The target is a bacterial nickel-binding protein of the CooT family. Its binding site runs along two exposed strand edges, where nonpolar side chains sit among charged ones, and takes in a few loop residues. The starting design is a 77-residue minibinder.

Target sequence: MCLANIYQSGRAGKPLVKSVAYLRINGNRIVAENLTGETEVMQAKINEIDFMNSDVFVDELAPESSKYGIEERK

Starting binder: PPPETGSITVIAPEKSDKYKIVVEDEDGEISDVKIVKNGERATITFAAKKEEFFRLIVTDEDGETKEFPFIFEPKNQ

Here is the predicted structure of the unmutated complex.
């Protein structure tokens, strides 16, 4: 089982999270945990998983939609 | 409440469609699994009513397997 890096879709720039061992998915919230026990929380959806390179590509949600749109459902 | 659906696209380790995909869940809570292949890409859709640990397992044409573990947590639990 290989560790995975998480990138923003479009493959521009550096990884958002490195050496991820597993992912918890909760709607538009992803919690990534690595082998050192560190966790990273993202407001994003999983787009693709590349099993050739062990890369995960996510689509980050706009801060406004992730912060206010969901929580402001009244 | 109705089950929450999830969708994940994978890119297989081979360019052809000769790979196999299996969804392996721990407690059988993952339902309505559909796998649609389009060349090297496959879309897996599934549904669950409650939190479930599962693995996506991809086997290439040489019999080599790769897997990735997830915890799917339906919203508003």
């Amino acid at each position: 089982m290989c560790l995975a890096n998480i990138y923003q879709s479009g493959r521009a720039g550096k990884p958002l999270v490195k050496s991820v061992a597993y992912l918890r998915i909760n709607g538009n919230r992803i919690v990534a945990e690595n082998l050192t026990g560190e966790t990273e929380v993202m407001q994003a959806k999983i787009n693709e998983i590349d099993f050739m390179n062990s890369d995960v590509f996510v689509d980050e949600l706009a801060p406004e939609s992730s912060k206010y749109g969901i929580e402001e459902r009244k | 409440p109705p089950p929450e659906t999830g969708s994940i696209t994978v890119i297989a380790p081979e360019k052809s469609d000769k790979y196999k995909i299996v969804v392996e869940d721990e407690d059988g809570e993952i339902s309505d699994v559909k796998i649609v292949k389009n060349g090297e890409r496959a879309t897996i859709t599934f549904a669950a009513k409650k939190e479930e640990f599962f693995r996506l397992i991809v086997t290439d044409e040489d019999g080599e397997t790769k897997e990735f573990p997830f915890i799917f947590e339906p919203k508003n639990q």

The binder's first strand forms backbone hydrogen bonds with target I49 and F51, while its sixth strand pairs with target L23 and I25. All the structures and binding changes here are computed from a model, and none has been measured.

## Trial 1: position 73

E to I at position 73: a predicted worse binder. In the sixth strand, binder E73 forms a salt bridge with target R24, a hydrogen bond to N26 and a backbone bond with I25. Isoleucine cannot make those side-chain bonds, which may matter in this setting, but the variant has no reliable pose to check. The starting design stays.

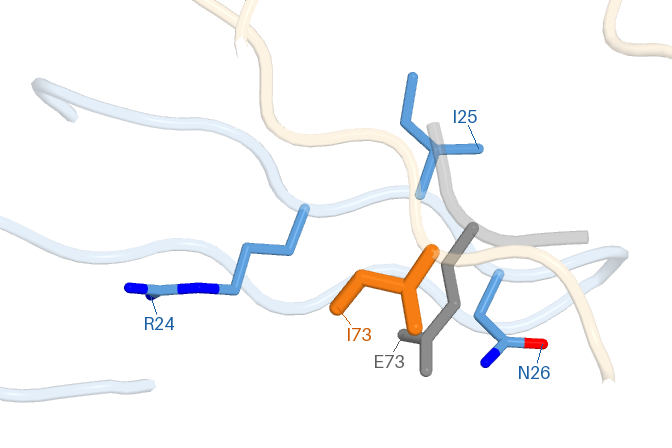
E to I at binder position 73 beside target R24, I25 and N26, with the old side chain gray, the new one orange and the target's residues blue. Dashes in these pictures mark polar contacts in a single prediction; some don't hold up in repeat predictions, and the text doesn't count them.

## Trial 2: position 70

Within the binder, the F to Y swap at position 70 sharply decreases predicted affinity for the target. Binder F70, also in the sixth strand, lies against target L23, I25, I46 and I49. Tyrosine adds a hydroxyl that needs both room and a hydrogen-bond partner, and this greasy patch probably offers neither. The model cannot place the variant with confidence, and F70 stays.

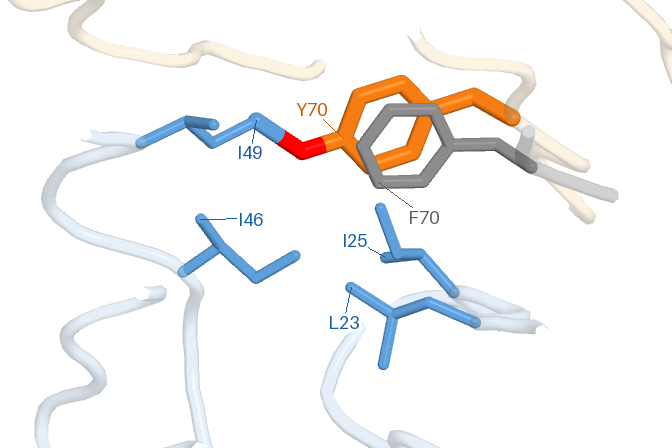
F to Y at binder position 70, with target L23, I25, I46 and I49.

## Trial 3: position 69

Should P become Y at position 69, recognition of the target is expected to continue about unaltered. Like the proline, binder Y69 touches target M1 and Y22 and keeps the backbone bond with L23. Nearby contacts reshuffle: binder F53 gains target Y22 as I71 loses it, and binder F68 trades target L23 and V56 for I49 and S54. These shifts may cancel out, and the swap is not kept.

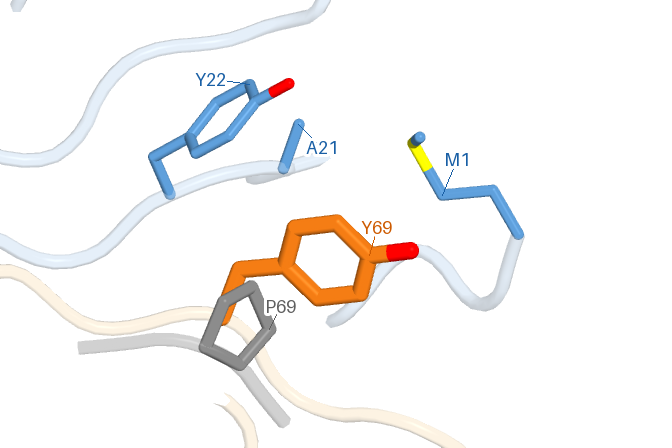
P to Y at binder position 69, with target M1, A21 and Y22.

## Trial 4: positions 41, 66, 68 and 72

Carrying R to Q at position 41, K to H at 66, F to M at 68 and F to K at 72, the modelled complex appears far less stable than with the best design so far. Binder R41 has a salt bridge with target E48 that neutral glutamine cannot form. In the sixth strand, K66 rests on target F51, F68 on A4, L23, F51 and V56, and F72 on I25. Losing both charge pairing and aromatic packing is a plausible cause, but there is no dependable pose and no way to single out one swap. The set is dropped.

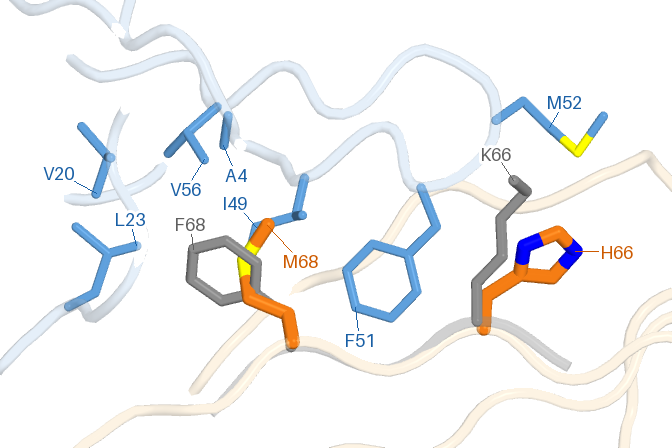
F to M at binder position 68 and K to H at 66, with target A4, V20, L23, I49, F51, M52 and V56.

## Trial 5: positions 10, 66, 68 and 71

V to P at position 10, K to W at 66, F to G at 68 and I to L at 71: a much worse binder by prediction. Binder V10 and K66 both touch target F51, and I71 lies across target Y22 and R24. Proline lacks a backbone NH and suits strands poorly, while glycine removes all of F68's side-chain packing. Either could be damaging, though the variant's pose is too uncertain to tell. None is kept.

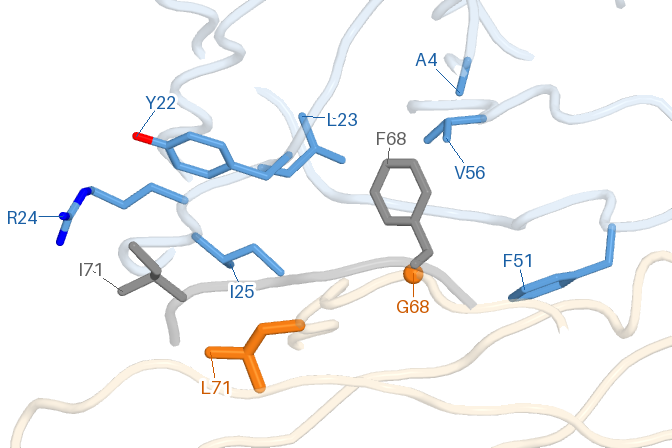
I to L at binder position 71 and F to G at 68, with the variant laid onto the earlier design's pose beside target A4, Y22, L23, R24, I25, F51 and V56.

## Trial 6: positions 11 and 14

Swapping I to K at position 11 and E to T at 14 increases the binder's computed affinity. In the first strand, binder K11 keeps the isoleucine's packing against target E48 and D50 and its backbone bonds with I49 and F51. Loop residue 14 only grazes target M52 before and after, and binder F68 gains target Y22. Adding a positive charge and removing a negative one may suit this acidic stretch, although no new salt bridge appears. Both swaps are carried forward.

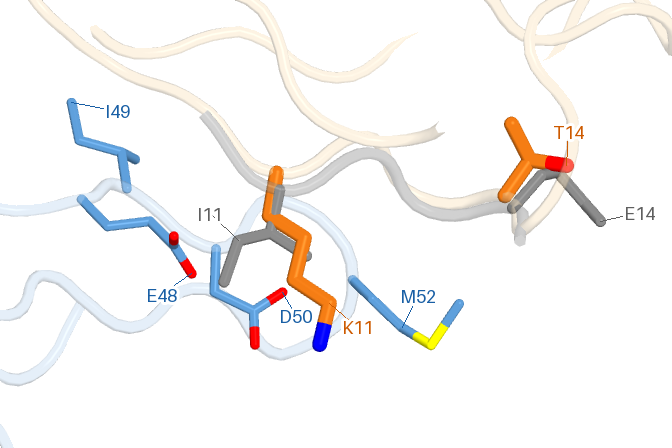
I to K at binder position 11 and E to T at 14, with target E48, I49, D50 and M52.

## Trial 7: positions 13 and 36

With P changed to E at position 13 and V to I at 36, predicted recognition deteriorates badly. Binder P13, in the loop after the first strand, rests on target F51, whereas the glutamate puts a negative charge close to target D50. Residue 36 has no lasting target contact in either form. Other contacts shift too, with binder F70 losing target I49. Repulsion is a likely contributor, and the pair is discarded.

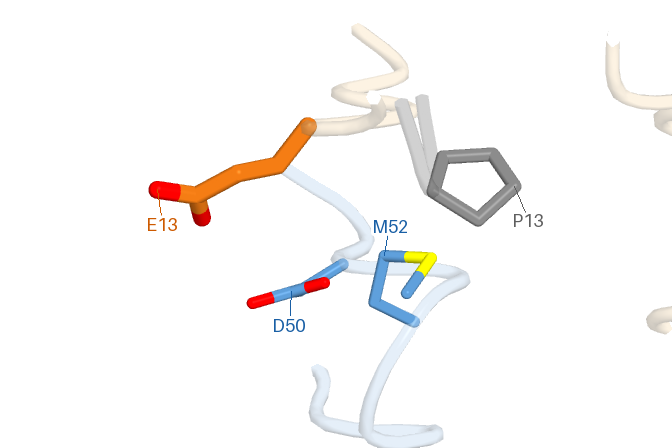
P to E at binder position 13, with the old binder laid onto the new pose beside target D50 and M52.

## Trial 8: positions 1 and 75

Carrying P to H at position 1 and K to Q at 75, the complex appears more stable in the model. Binder residue 1 makes no regular contact with the target either way. In the loop at the other end, K75 only brushes target N26 and G27, while Q75 settles against both, and binder F68 picks up target A21. A neutral amide may fit this polar spot better, though its effect is not isolated. This becomes the best design so far.

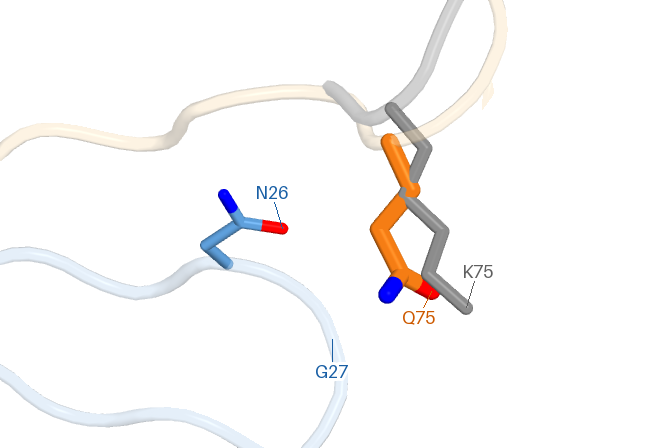
K to Q at binder position 75, with target N26 and G27.

## Trial 9: positions 33, 46, 53 and 73

V to E at position 33, F to Y at 46, F to L at 53 and E to I at 73: a predicted better binder. Binder residues 33 and 53 have no sustained target contact, and the new Y46 just reaches target I25. Binder I73 gives up the salt bridge with target R24 but packs against R24 and N26 and keeps the backbone bond with I25.

Elsewhere, binder P13 gains target M52, L56 gains F51 and F68 gains I49, while losses include binder P69's backbone bond with target L23. The same swap at 73 was unfavorable alone in trial 1, so its value seems to depend on the surrounding sequence. All four swaps are kept.

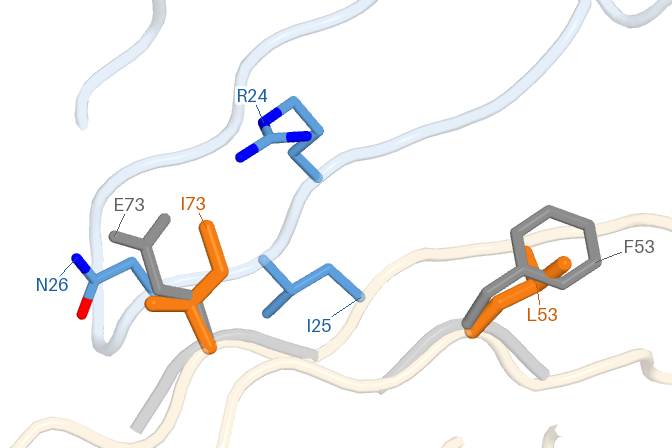
E to I at binder position 73 and F to L at 53, with target R24, I25 and N26.

## Trial 10: position 51

Within the binder, the E to N swap at position 51 raises predicted affinity. The binder's loop residue E51 has a salt bridge with target R24, and the asparagine makes no consistent target contact at all. The contacts don't explain the gain, though exposed salt bridges often contribute little because water competes for both charges. N51 is carried forward.

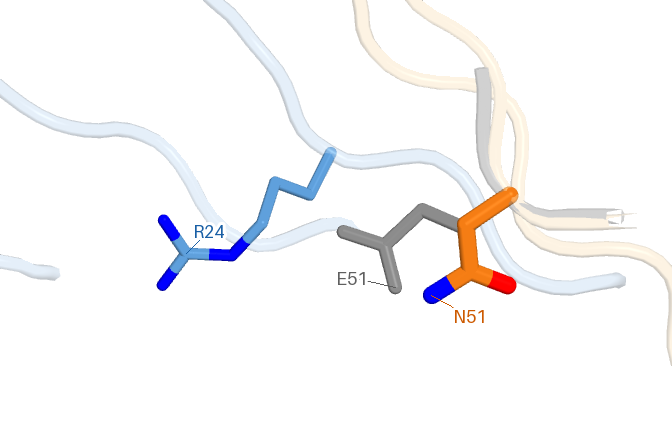
E to N at binder position 51, with target R24.

## Trial 11: position 70

Should F become M at position 70, recognition is expected to deteriorate steeply. Binder F70 now packs against target L23 and I25, while methionine only skims L23, I25 and I49. Methionine is nonpolar too, but slimmer and more flexible. Together with the tyrosine result, this suggests the patch prefers a flat, wholly nonpolar ring. F70 stays.

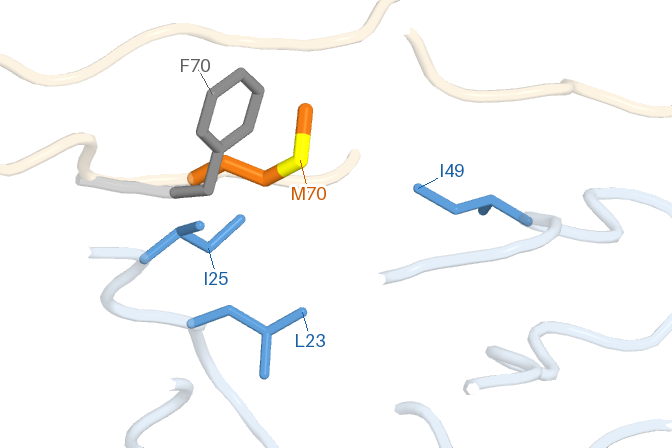
F to M at binder position 70, with target L23, I25 and I49.

## Trial 12: positions 71 and 72

Carrying I to T at position 71 and F to L at 72, the computed complex looks far less stable. Binder T71 keeps the backbone bonds with target L23 and I25 and still touches R24, but loses Y22. Binder L72 sits more firmly on target I25 than the phenylalanine does, yet P69 loses target Y22 and Q75 loses G27. Uncovering the Y22 ring may be part of the cost. Neither swap is kept.

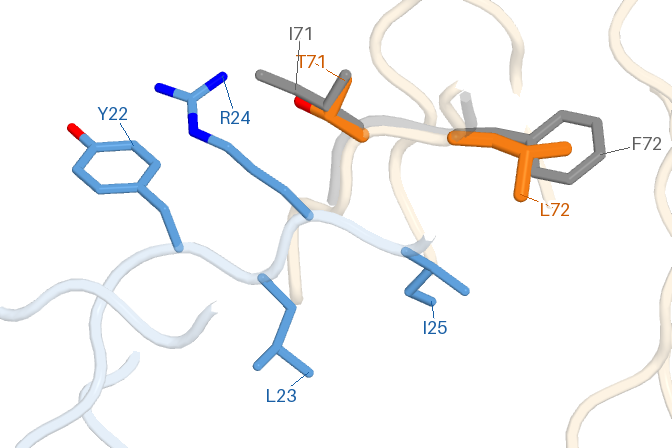
I to T at binder position 71 and F to L at 72, with target Y22, L23, R24 and I25.

## Trial 13: positions 73 and 74

I to V at position 73 and P to N at 74: a far worse binder in the prediction. Binder V73 preserves the contacts with target R24, I25 and N26, and loop residue 74 has no stable contact either way. However, binder Q75 loses target G27 and F68 loses I49. A smaller side chain or a loop loosened by losing its proline could be responsible. The pair is set aside.

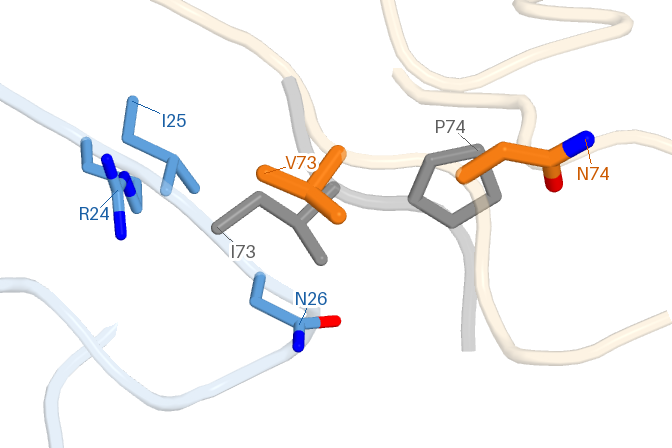
I to V at binder position 73 and P to N at 74, with target R24, I25 and N26.

## Trial 14: positions 13 and 67

Swapping P to N at position 13 and E to M at 67 greatly decreases modelled affinity. Binder P13 touches target F51 and M52, but asparagine keeps only M52. Residue 67, in the sixth strand, remains at the fringe of the interface. Binder K11 also loses target D50, and both P69 and I71 lose Y22. As in trial 7, proline's rigid, nonpolar ring may be missed, although neither trial changes it alone. Both swaps are dropped.

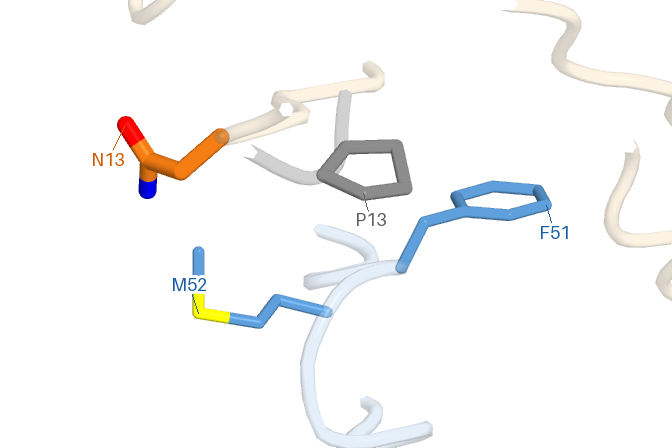
P to N at binder position 13, with target F51 and M52.

## Trial 15: positions 10 and 75

If V becomes F at position 10 and Q becomes L at 75, predicted recognition falls off sharply. Binder V10 sits against target F51, where a large ring could crowd its neighbors. Leucine would replace the polar glutamine beside target G27. No trustworthy pose emerges to test either explanation, and the design stays as it is.

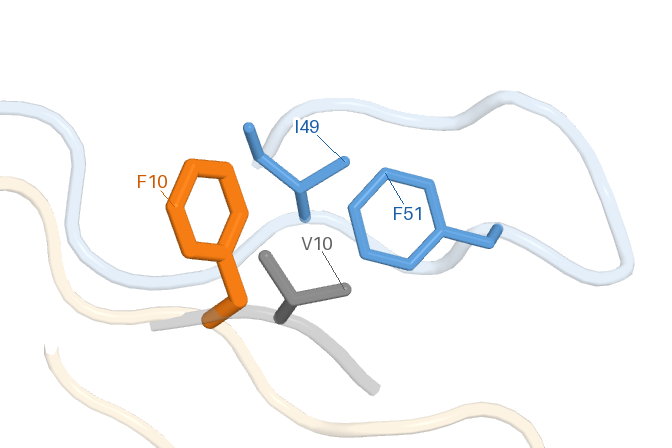
V to F at binder position 10, with target I49 and F51.

## Trial 16: position 71

Carrying I to F at position 71, the complex appears far less stable in the model. Binder F71 still touches target Y22 and R24 and keeps its backbone bonds with L23 and I25. The only contact lost is between binder I73 and target R24, which hardly explains so large a drop. Isoleucine's particular size and branched shape may fit this strand best, and it stays.

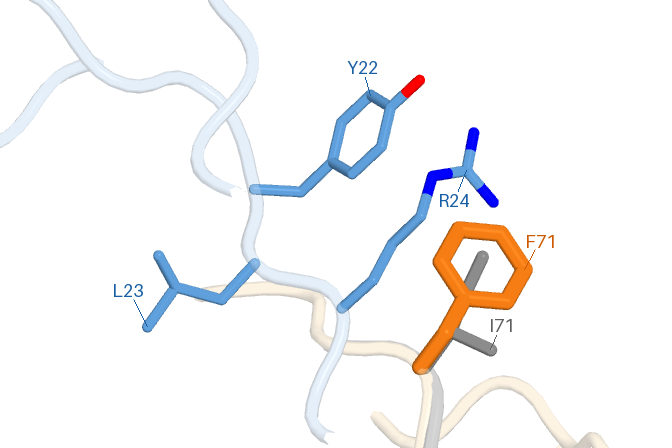
I to F at binder position 71, with target Y22, L23 and R24.

## Trial 17: positions 41, 46, 58 and 73

R to K at position 41, Y to K at 46, V to W at 58 and I to L at 73: a predicted much worse binder. Lysine keeps binder R41's charge but lacks the broad guanidinium group facing target E48. The other swaps put a charge near target I25, a bulky ring by F51 and a differently branched side chain over R24 and N26. With no convincing pose, the cause stays unresolved, and the set is rejected.

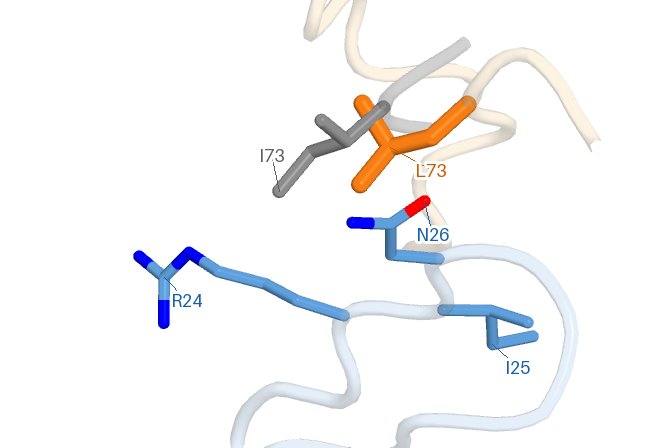
I to L at binder position 73, with target R24, I25 and N26.

## Trial 18: positions 8 and 66

Within the binder, swapping I to Y at position 8 and K to A at 66 severely reduces expected affinity. Binder I8, in the first strand, nestles against target I46 and I49, where tyrosine may be too large and polar. Binder K66 lies on target F51 and hydrogen-bonds to its backbone, a reach alanine lacks. The variant's placement is uncertain, and neither swap is kept.

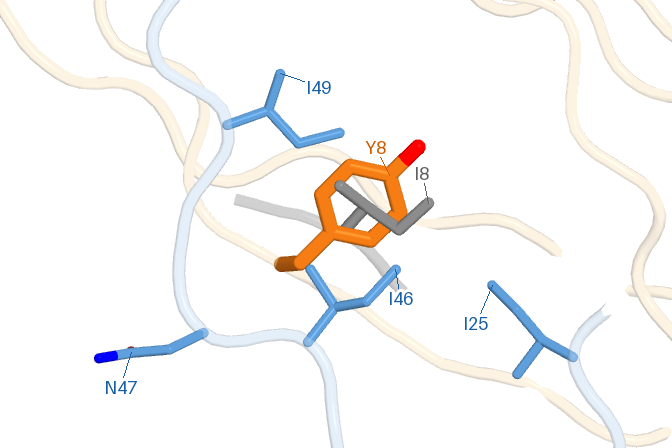
I to Y at binder position 8, with target I25, I46, N47 and I49.

## Trial 19: positions 68 and 69

Should F become W at position 68 and P become Q at 69, recognition is predicted to deteriorate greatly. Binder W68 retains target L23, I49 and F51 but trades M1 for V56. Binder Q69 touches target M1 instead of Y22, and I71 loses Y22 as well. Since position 69 tolerated tyrosine earlier, proline itself is probably not essential. The larger ring at 68 or the lost packing on target Y22 may be the problem, and the pair is dropped.

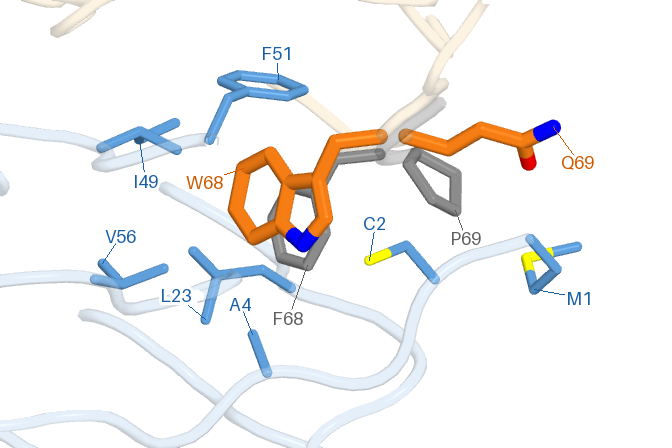
F to W at binder position 68 and P to Q at 69, with target M1, C2, A4, L23, I49, F51 and V56.

## What this target wants

The best design overall comes from trial 10 and also carries the swaps from trials 6, 8 and 9. It is predicted to bind far better than the starting design, with a confidently modelled interface.

Final binder: HPPETGSITVKAPTKSDKYKIVVEDEDGEISDEKIVKNGERATITYAAKKNELFRLIVTDEDGETKEFPFIFIPQNQ

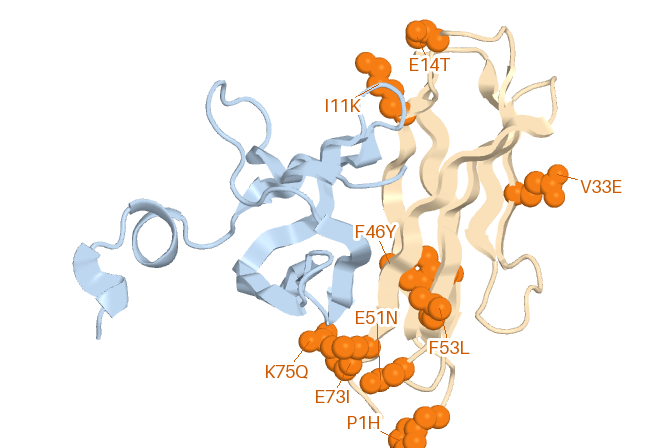
The whole final complex, with the target pale blue, the binder pale orange and the side chains that differ from the start as orange spheres.

The predictions favor a binder that pairs with both strand edges: binder positions 9 and 11 with the target's I49 to F51 stretch, and 71 and 73 with L23 to I25. They also favor closely fitted nonpolar side chains. The clearest cases, each tested by single swaps, are binder F70 on target L23 and I25, and binder I71 over target Y22 and R24. Evidence from combined swaps supports keeping binder I8 against target I46 and I49, and binder V10, P13, V58 and F68 around target F51.

At the rim, the preferred design has K11 and R41 by the target's acidic stretch, K66 reaching the backbone of target F51, and Q75 by target G27. Salt bridges to target R24 appear dispensable in the final setting, where binder I73 packs against it and position 51 is neutral.

The predictions argue against a negative charge near target D50, against polar or oversized groups in the nonpolar patches, and against assuming that a similar side chain will do at binder position 70 or 71.